The starting design was a 64-residue minibinder, modelled against an NFACT RNA-binding domain-containing protein. Its N-terminal loop ran alongside a loop of the target, its strands gathered around that same loop, and its helix lay against a neighbouring target helix.

Target sequence: MKPREFVLSTETKIFLGKDENSNDELMKKFKGKENVILHTVAPGSPFCVIEKLNPTKEEVYEAGTFCALKSQDWRDNKRDIKMHIFTGRDTKKTLFLKPGSWKLKNTPKEIVIKKKDILSLGGKSKK

Starting design: SDEDLDVDAVVLKRDKNGRYYLVEKATGKIFPLIFDRGRWYIITPSGEVVPVSNSIVEMLEDAQ

Modelled complex:
């Protein structure tokens, strides 16, 4: 199944995984590359990859809002969502991990995506 | 606990019956790769059966 595609307010493209296979497909494509990748701290998140290199902090936050909106943590809790930020260079795939799961070589950076911003994004797409 | 197996540390091969297996480059250890009901699986040294996505099998095939 193909990853989801969205376009940020800056017209930067992002990709979100839809399932275990599309998460692996997406992460395979960007393994070893400098693209910024986001995933919720809690399990059940899509991987979110920003297509361009060196995105602004605002672009990273907006991508994180899309990622959070599609996450299990959001579906279950409707709260502020903690987000890991890393790159394709930080990732490692090992075969005894279940599909869609990847290890990180180093502790990732963390940001918080505010509930109000997730609600605002979700409200626009409810129609 | 099983020592995990990096996708970059193995080579995909076929046996005489056309069945896939993985060979760890550094040790020569062999890990069966099973296709069952449309899904791939690897058997760990402890005997655990772990699914492997089609995308990862394709990655291993392309690395030939």
């Amino acid at each position: 199944m193909k990853p989801r595609e969205f376009v940020l307010s800056t017209e930067t493209k992002i990709f979100l995984g839809k399932d275990e296979n599309s998460n692996d497909e997406l992460m395979k494509k960007f393994k070893g590359k400098e693209n910024v990748i986001l995933h919720t701290v809690a399990p059940g998140s899509p991987f979110c990859v920003i297509e361009k290199l060196n995105p602004t902090k605002e672009e990273v936050y907006e991508a994180g809002t899309f990622c959070a909106l599609k996450s299990q943590d959001w579906r279950d809790n409707k709260r502020d969502i903690k987000m890991h930020i890393f790159t394709g260079r930080d990732t490692k795939k090992t075969l005894f991990l279940k599909p869609g799961s990847w290890k990180l070589k180093n502790t990732p950076k963390e940001i918080v995506i505010k509930k109000k911003d997730i609600l605002s994004l979700g409200g626009k797409s409810k129609k | 606990s099983d020592e995990d197996l990096d996708v970059d540390a193995v080579v995909l091969k076929r046996d005489k019956n056309g069945r896939y297996y993985l060979v760890e480059k550094a040790t020569g250890k062999i890990f069966p790769l099973i296709f069952d009901r449309g899904r791939w699986y690897i058997i760990t040294p402890s005997g655990e059966v772990v699914p492997v996505s089609n995308s990862i099998v394709e990655m291993l095939e392309d690395a030939q």

Binder residues L5 and V7 made backbone-to-backbone hydrogen bonds with target L95 and K93, respectively. Target F96 was surrounded by binder D2, L5, F31, I42, T44, P45 and V50. At the target helix, binder S53 hydrogen-bonded to target D24, and binder E58 formed a salt bridge with target K28. Further salt bridges joined binder D4 to target K103 and binder D8 to target K31.

All structures and outcomes described here were predictions, with no binding measurements behind them. Each mutant carried a change to the binder and was built from, and compared with, the running best, initially the starting design.

L5I, in the N-terminal loop, gave weaker predicted binding and was set aside. Besides its backbone hydrogen bond, the leucine had rested against target L95 and F96. Isoleucine has the same size but branches closer to the backbone, which may have suited the loop less well in this design. The mutant could not be placed reliably on the target, so its contacts offered no explanation.

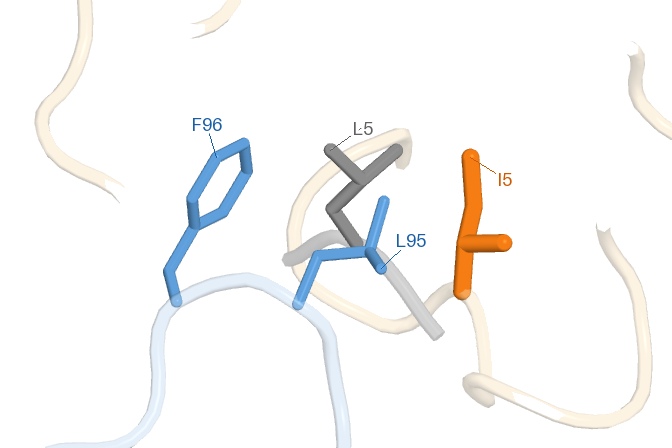
L5I beside target L95 and F96, with the old side chain in gray, the new one in orange and target residues in blue. Only one of the repeated predictions is pictured each time, with dashes for its possible hydrogen bonds; the text follows the consensus of the predictions, so the two can differ.

L60A, in the binder's helix, came out ahead in the prediction and became the running best. The leucine had only grazed target L95, and the alanine made no consistent contact. Elsewhere, binder D6 gained a salt bridge with target K31 and a hydrogen bond to the backbone of target K93, and binder V10 reached target L95. Binder D4, L5 and V7 lost their packing against target T94, F96 and K93, respectively. The benefit was probably indirect, with the smaller side chain letting the interface settle differently.

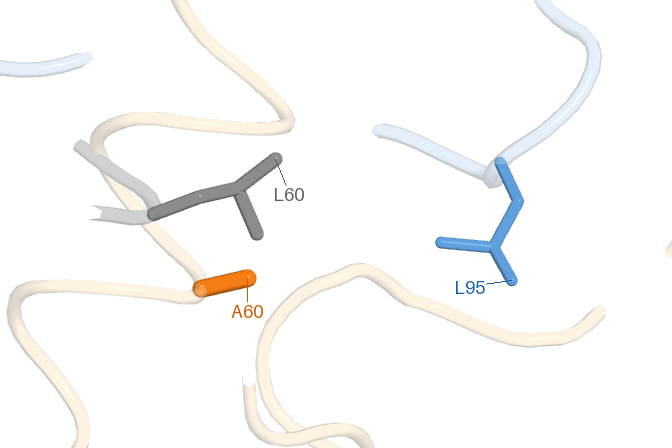
L60A shown with target L95.

With D6R, predicted affinity was far lower. The loop aspartate had paired with target K31, lain against target K92 and hydrogen-bonded to the backbone of target K93. No dependable binding arrangement emerged for the arginine mutant. Reversing the charge among these lysines likely replaced attraction with repulsion.

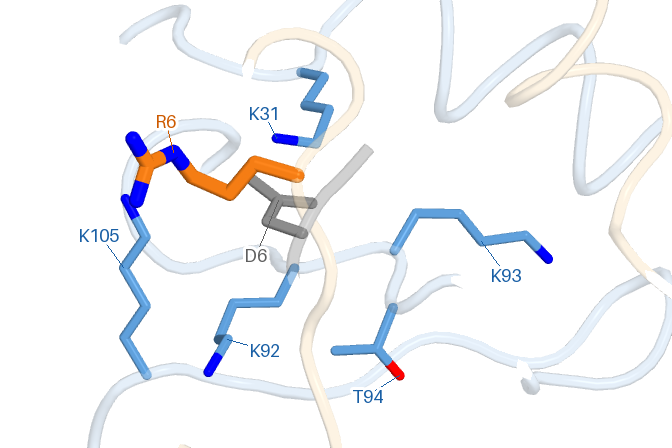
D6R overlaid on the earlier design's pose, with target K31, K92, K93, T94 and K105.

The calculation strongly disfavored I42V, in the fourth strand. The isoleucine had touched both target L95 and F96, whereas the mutant's placement was uncertain. Valine keeps the branching and hydrophobic character but has one carbon fewer, suggesting that the full reach of isoleucine was needed to meet these target side chains.

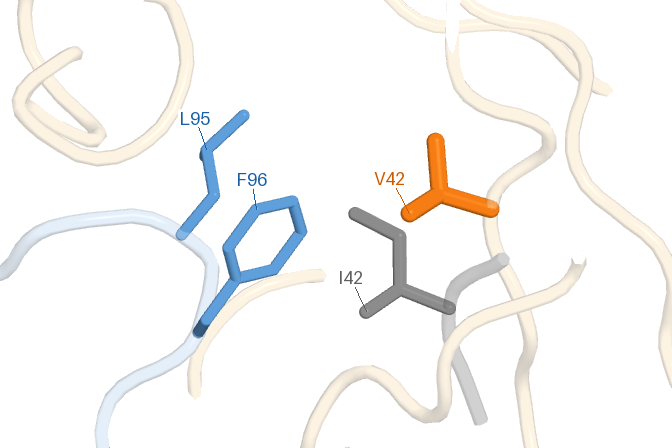
I42V next to target L95 and F96.

S53Q was expected to hurt binding considerably. From the loop just before the binder's helix, the serine had hydrogen-bonded to target D24 and sat against target P99. Glutamine can also donate hydrogen bonds, but it may have been too long for a space that accommodated a small hydroxyl group. The modelled complex was too uncertain to check this.

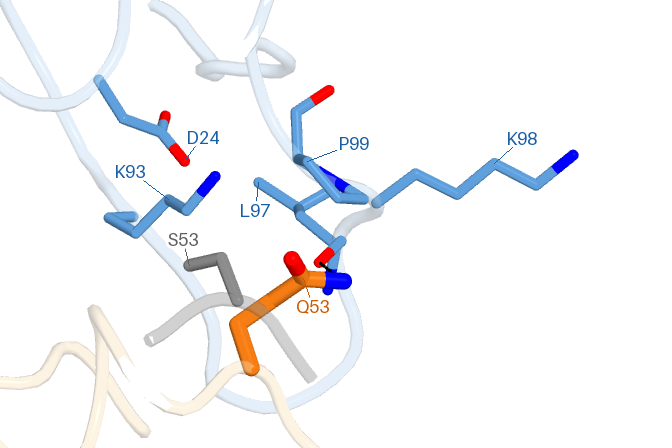
S53Q among target D24, K93, L97, K98 and P99.

Predicted binding was much weaker for L5Q. In the running best, the leucine met target L95 through both backbone and side chain, while the mutant had no well-defined position on the target. Glutamine offers the same backbone groups, so the likelier cause was the polar amide that replaced a hydrocarbon surface beside the target leucine.

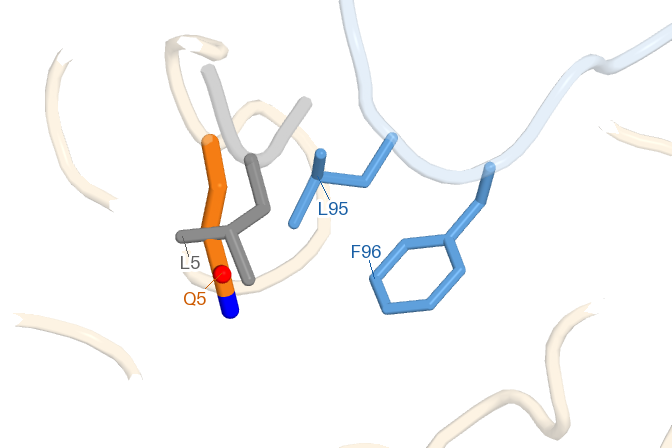
L5Q with target L95 and F96.

F31R, in the third strand, came out far behind in the prediction. The phenylalanine had lain against target L95 and F96, and no reliable contacts could be assigned to the arginine. A flexible, charged side chain was presumably a poor substitute for a flat, nonpolar ring, since burying a charge against hydrophobic residues strips it of water without supplying a partner.

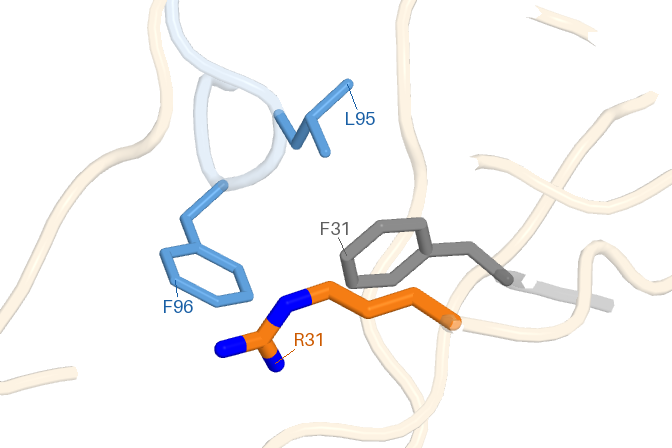
F31R alongside target L95 and F96.

E58R, in the helix, lowered predicted affinity sharply. The glutamate had formed a salt bridge with target K28, and the mutant yielded no trustworthy complex. As at binder position 6, the change put a positive charge where an acid had faced a target lysine, which plausibly explained the loss.

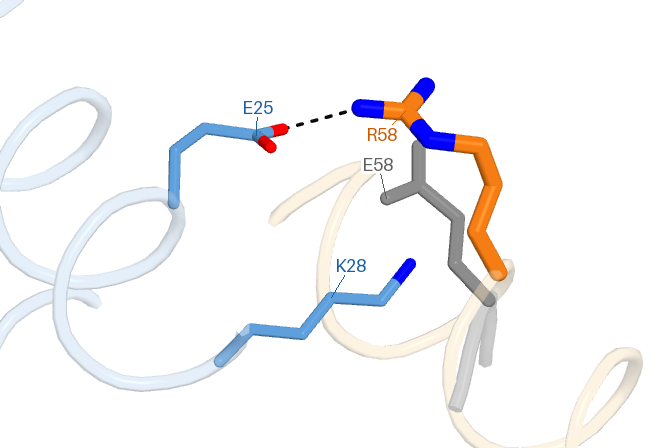
E58R near target E25 and K28.

L5I, now made in the design carrying L60A, was favored by the calculation and joined the running best. Like the leucine, the isoleucine hydrogen-bonded to the backbone of target L95 and packed against that residue, so the contacts did not explain the gain. The same change had been disfavored in the starting design, where binder L5 also touched target F96. That contact disappeared with L60A, and the altered setting may have suited isoleucine's shape better. The predicted value of a change thus depended on the rest of the sequence.

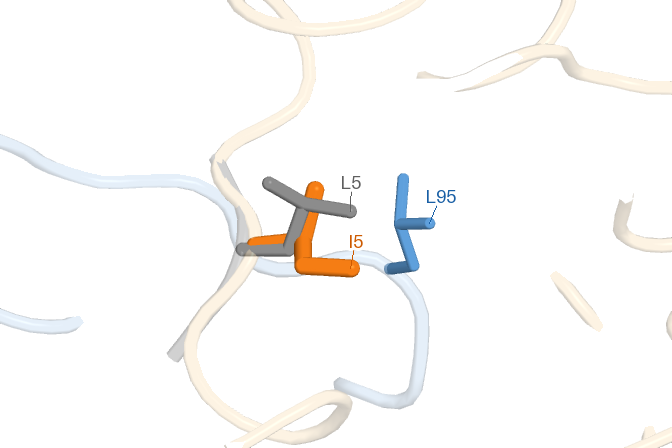
L5I shown against target L95.

I56L, in the helix, gave stronger predicted binding and was carried forward with L5I+L60A. Both side chains contacted target K93 and L95, but in the mutant the adjacent binder S55 also packed against target K28. Leucine is generally more comfortable in a helix than isoleucine, and its different branching may have seated this turn more snugly.

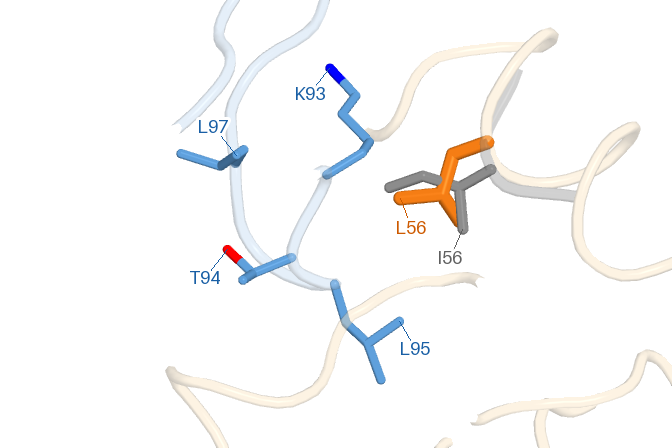
I56L with target K93, T94, L95 and L97.

D2W was heavily disfavored in the calculation. The aspartate, near the binder's N-terminus, had lain against target F96. Although tryptophan can in principle stack on a phenylalanine, the mutant had no convincing bound position. Its bulk, or the loss of a negative charge near a lysine-rich surface, could have been responsible, but the contacts did not settle the matter.

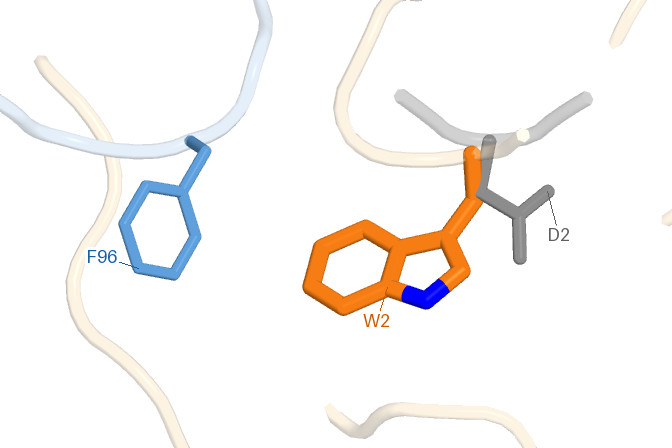
D2W beside target F96.

For I5F, predicted affinity fell a long way. The isoleucine had combined backbone pairing with side-chain packing at target L95, and neither could be established for the phenylalanine. The ring was perhaps too large to let the two loops lie close together. Taken with L5Q, this suggested that both size and hydrophobicity mattered here.

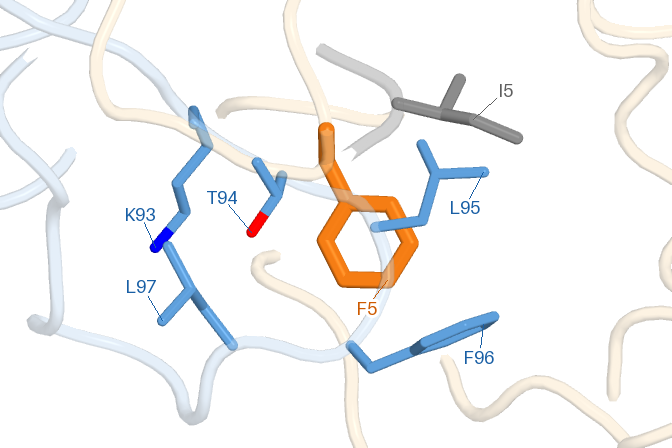
I5F superimposed on the earlier design's pose, with target K93, T94, L95, F96 and L97.

D4E left predicted binding about the same and was not kept. The loop aspartate had only brushed target K92, T94 and K103, whereas the longer glutamate formed salt bridges with both lysines. Such pairs between flexible surface side chains can cost as much in lost hydration and mobility as they return in attraction, which may be why they brought no clear advantage.

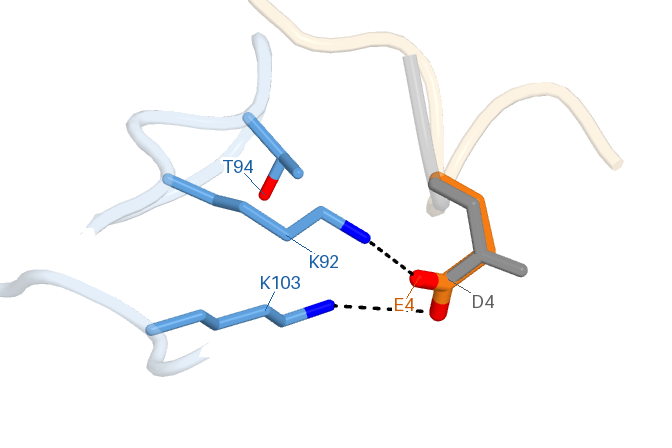
D4E with target K92, T94 and K103.

V7L was expected to hurt binding greatly. In the running best, this loop valine hydrogen-bonded to target K93 backbone to backbone, and the leucine mutant could not be positioned with any certainty. A backbone contact alone did not explain the side-chain preference. Possibly valine's tendency toward extended conformations supported the pairing, or leucine crowded its surroundings.

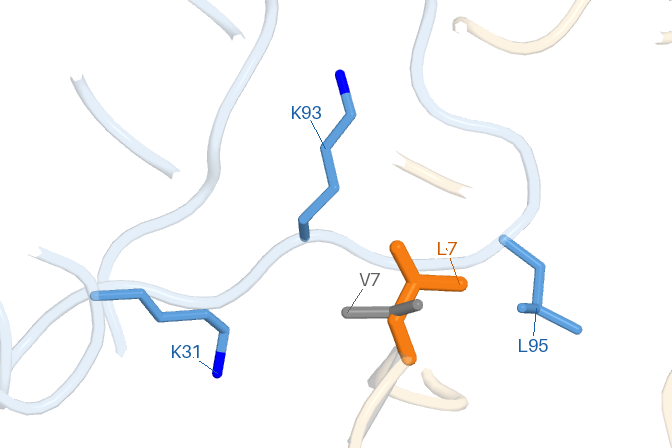
V7L near target K31, K93 and L95.

D62S, near the end of the helix, came out roughly level in the prediction, and the running best retained its aspartate. That residue had formed a salt bridge with target K28, while the serine had no lasting contact with the target. The bridge therefore appeared dispensable, perhaps because binder E58 already paired with the same lysine.

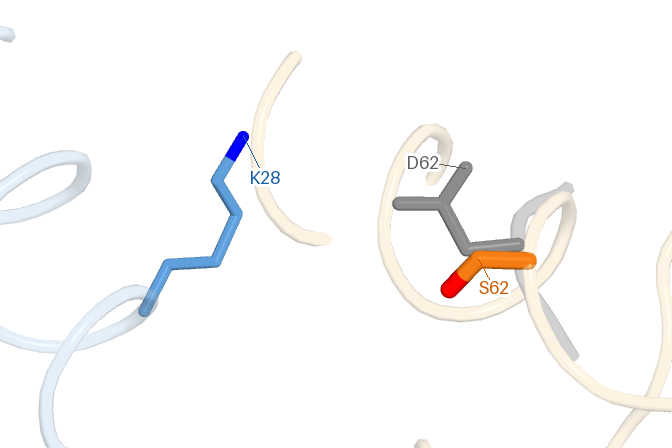
D62S shown with target K28.

F31I made predicted binding much weaker. The ring's contacts with target L95 and F96 gave way to a poorly defined complex. Isoleucine is hydrophobic, yet like arginine it was a poor replacement on this strand, so the position seemed to depend on the breadth or aromatic character of phenylalanine.

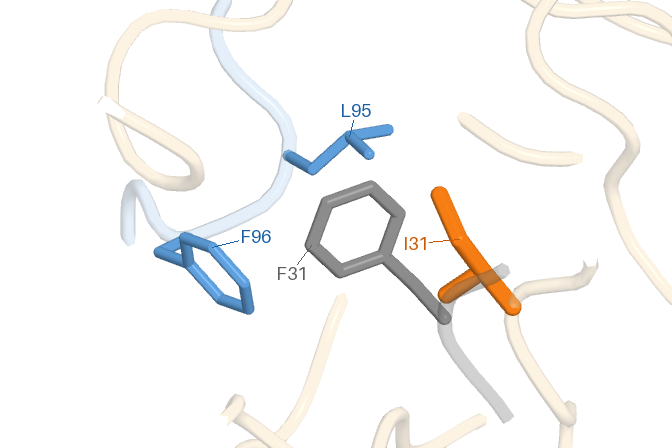
F31I next to target L95 and F96.

M59G, in the helix, fell well behind the running best in the prediction. The methionine had reached target K28, K93 and W102, and glycine kept none of these contacts. Binder I5 and D6 also lost their packing against target L95 and K92, respectively, and binder E3 lost a backbone hydrogen bond to target K103. New contacts from binder V7 to target K93 and T94, and a salt bridge from binder R39 to target E20, evidently did not compensate. Glycine probably both left a gap and loosened the helix.

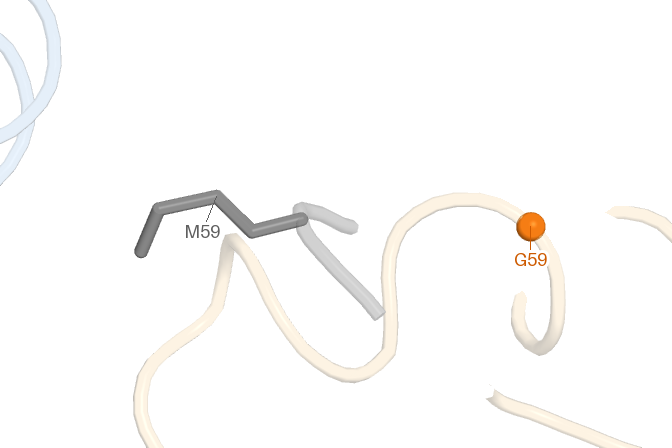
M59G with the old binder overlaid on the new pose, where no target residue was near enough to draw.

Predicted affinity was much lower with L56F. The phenylalanine kept the leucine's contacts with target K93 and L95 and added target T94, while binder V7 reached target K31 and binder V50 reached target F96. However, binder V10 and L22 no longer packed against target L95, and the backbone hydrogen bond from binder E3 to target K103 was lost. The larger ring may have disturbed the fit around target L95, at a cost that the new contacts did not repay.

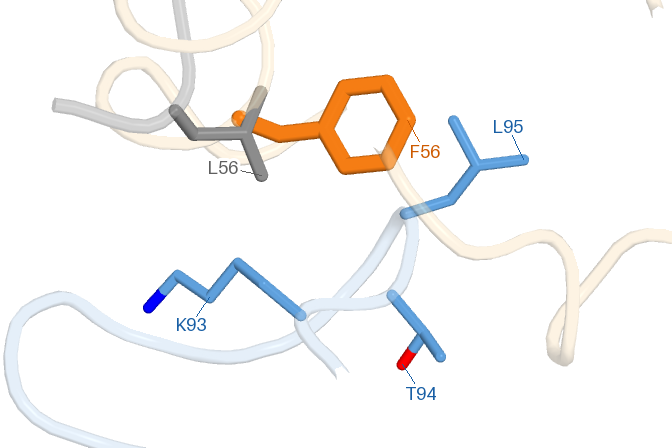
L56F with target K93, T94 and L95.

The best design overall was L5I+I56L+L60A, whose predicted binding was far stronger than that of the starting design and whose interface was modelled with confidence.

Final design: SDEDIDVDAVVLKRDKNGRYYLVEKATGKIFPLIFDRGRWYIITPSGEVVPVSNSLVEMAEDAQ

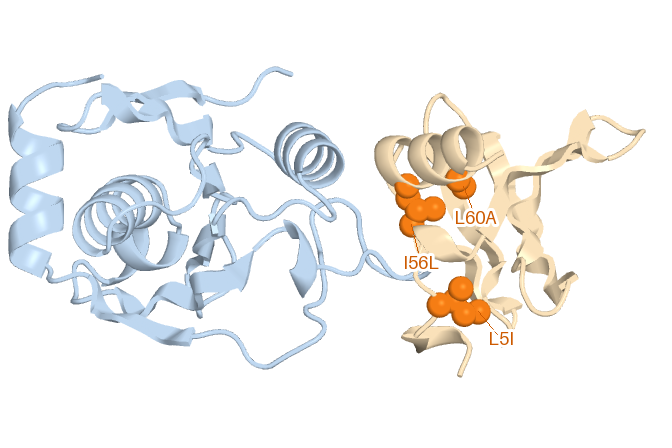
The whole final complex, with the target in pale blue, the binder in pale orange and the side chains changed by L5I+I56L+L60A as orange spheres.

Against this target, the predictions favored a closely fitted hydrophobic surface around target L95 and F96. On the binder, that meant an aromatic ring at position 31, isoleucine rather than valine at 42, and leucine at 56, with methionine at 59 reaching toward target K28, K93 and W102. Alanine was preferred to leucine at binder position 60. The binder's loop paired with the backbone of target K93 and L95, and did best with valine at 7 and a medium-sized aliphatic residue at 5, where isoleucine was preferred only once A60 was present.

Around this core, the calculation favored acids at binder positions 6 and 58, facing target K31 and K28, a small serine at 53 for target D24, and aspartate over tryptophan at 2. Salt bridges from binder positions 4 and 62 made little predicted difference. The changes to avoid, according to the predictions, were positive charges opposite the target's lysines, polar groups in place of the hydrophobic core residues, shortening of binder I42 or M59, and extra bulk at binder positions 5, 7, 53 and 56.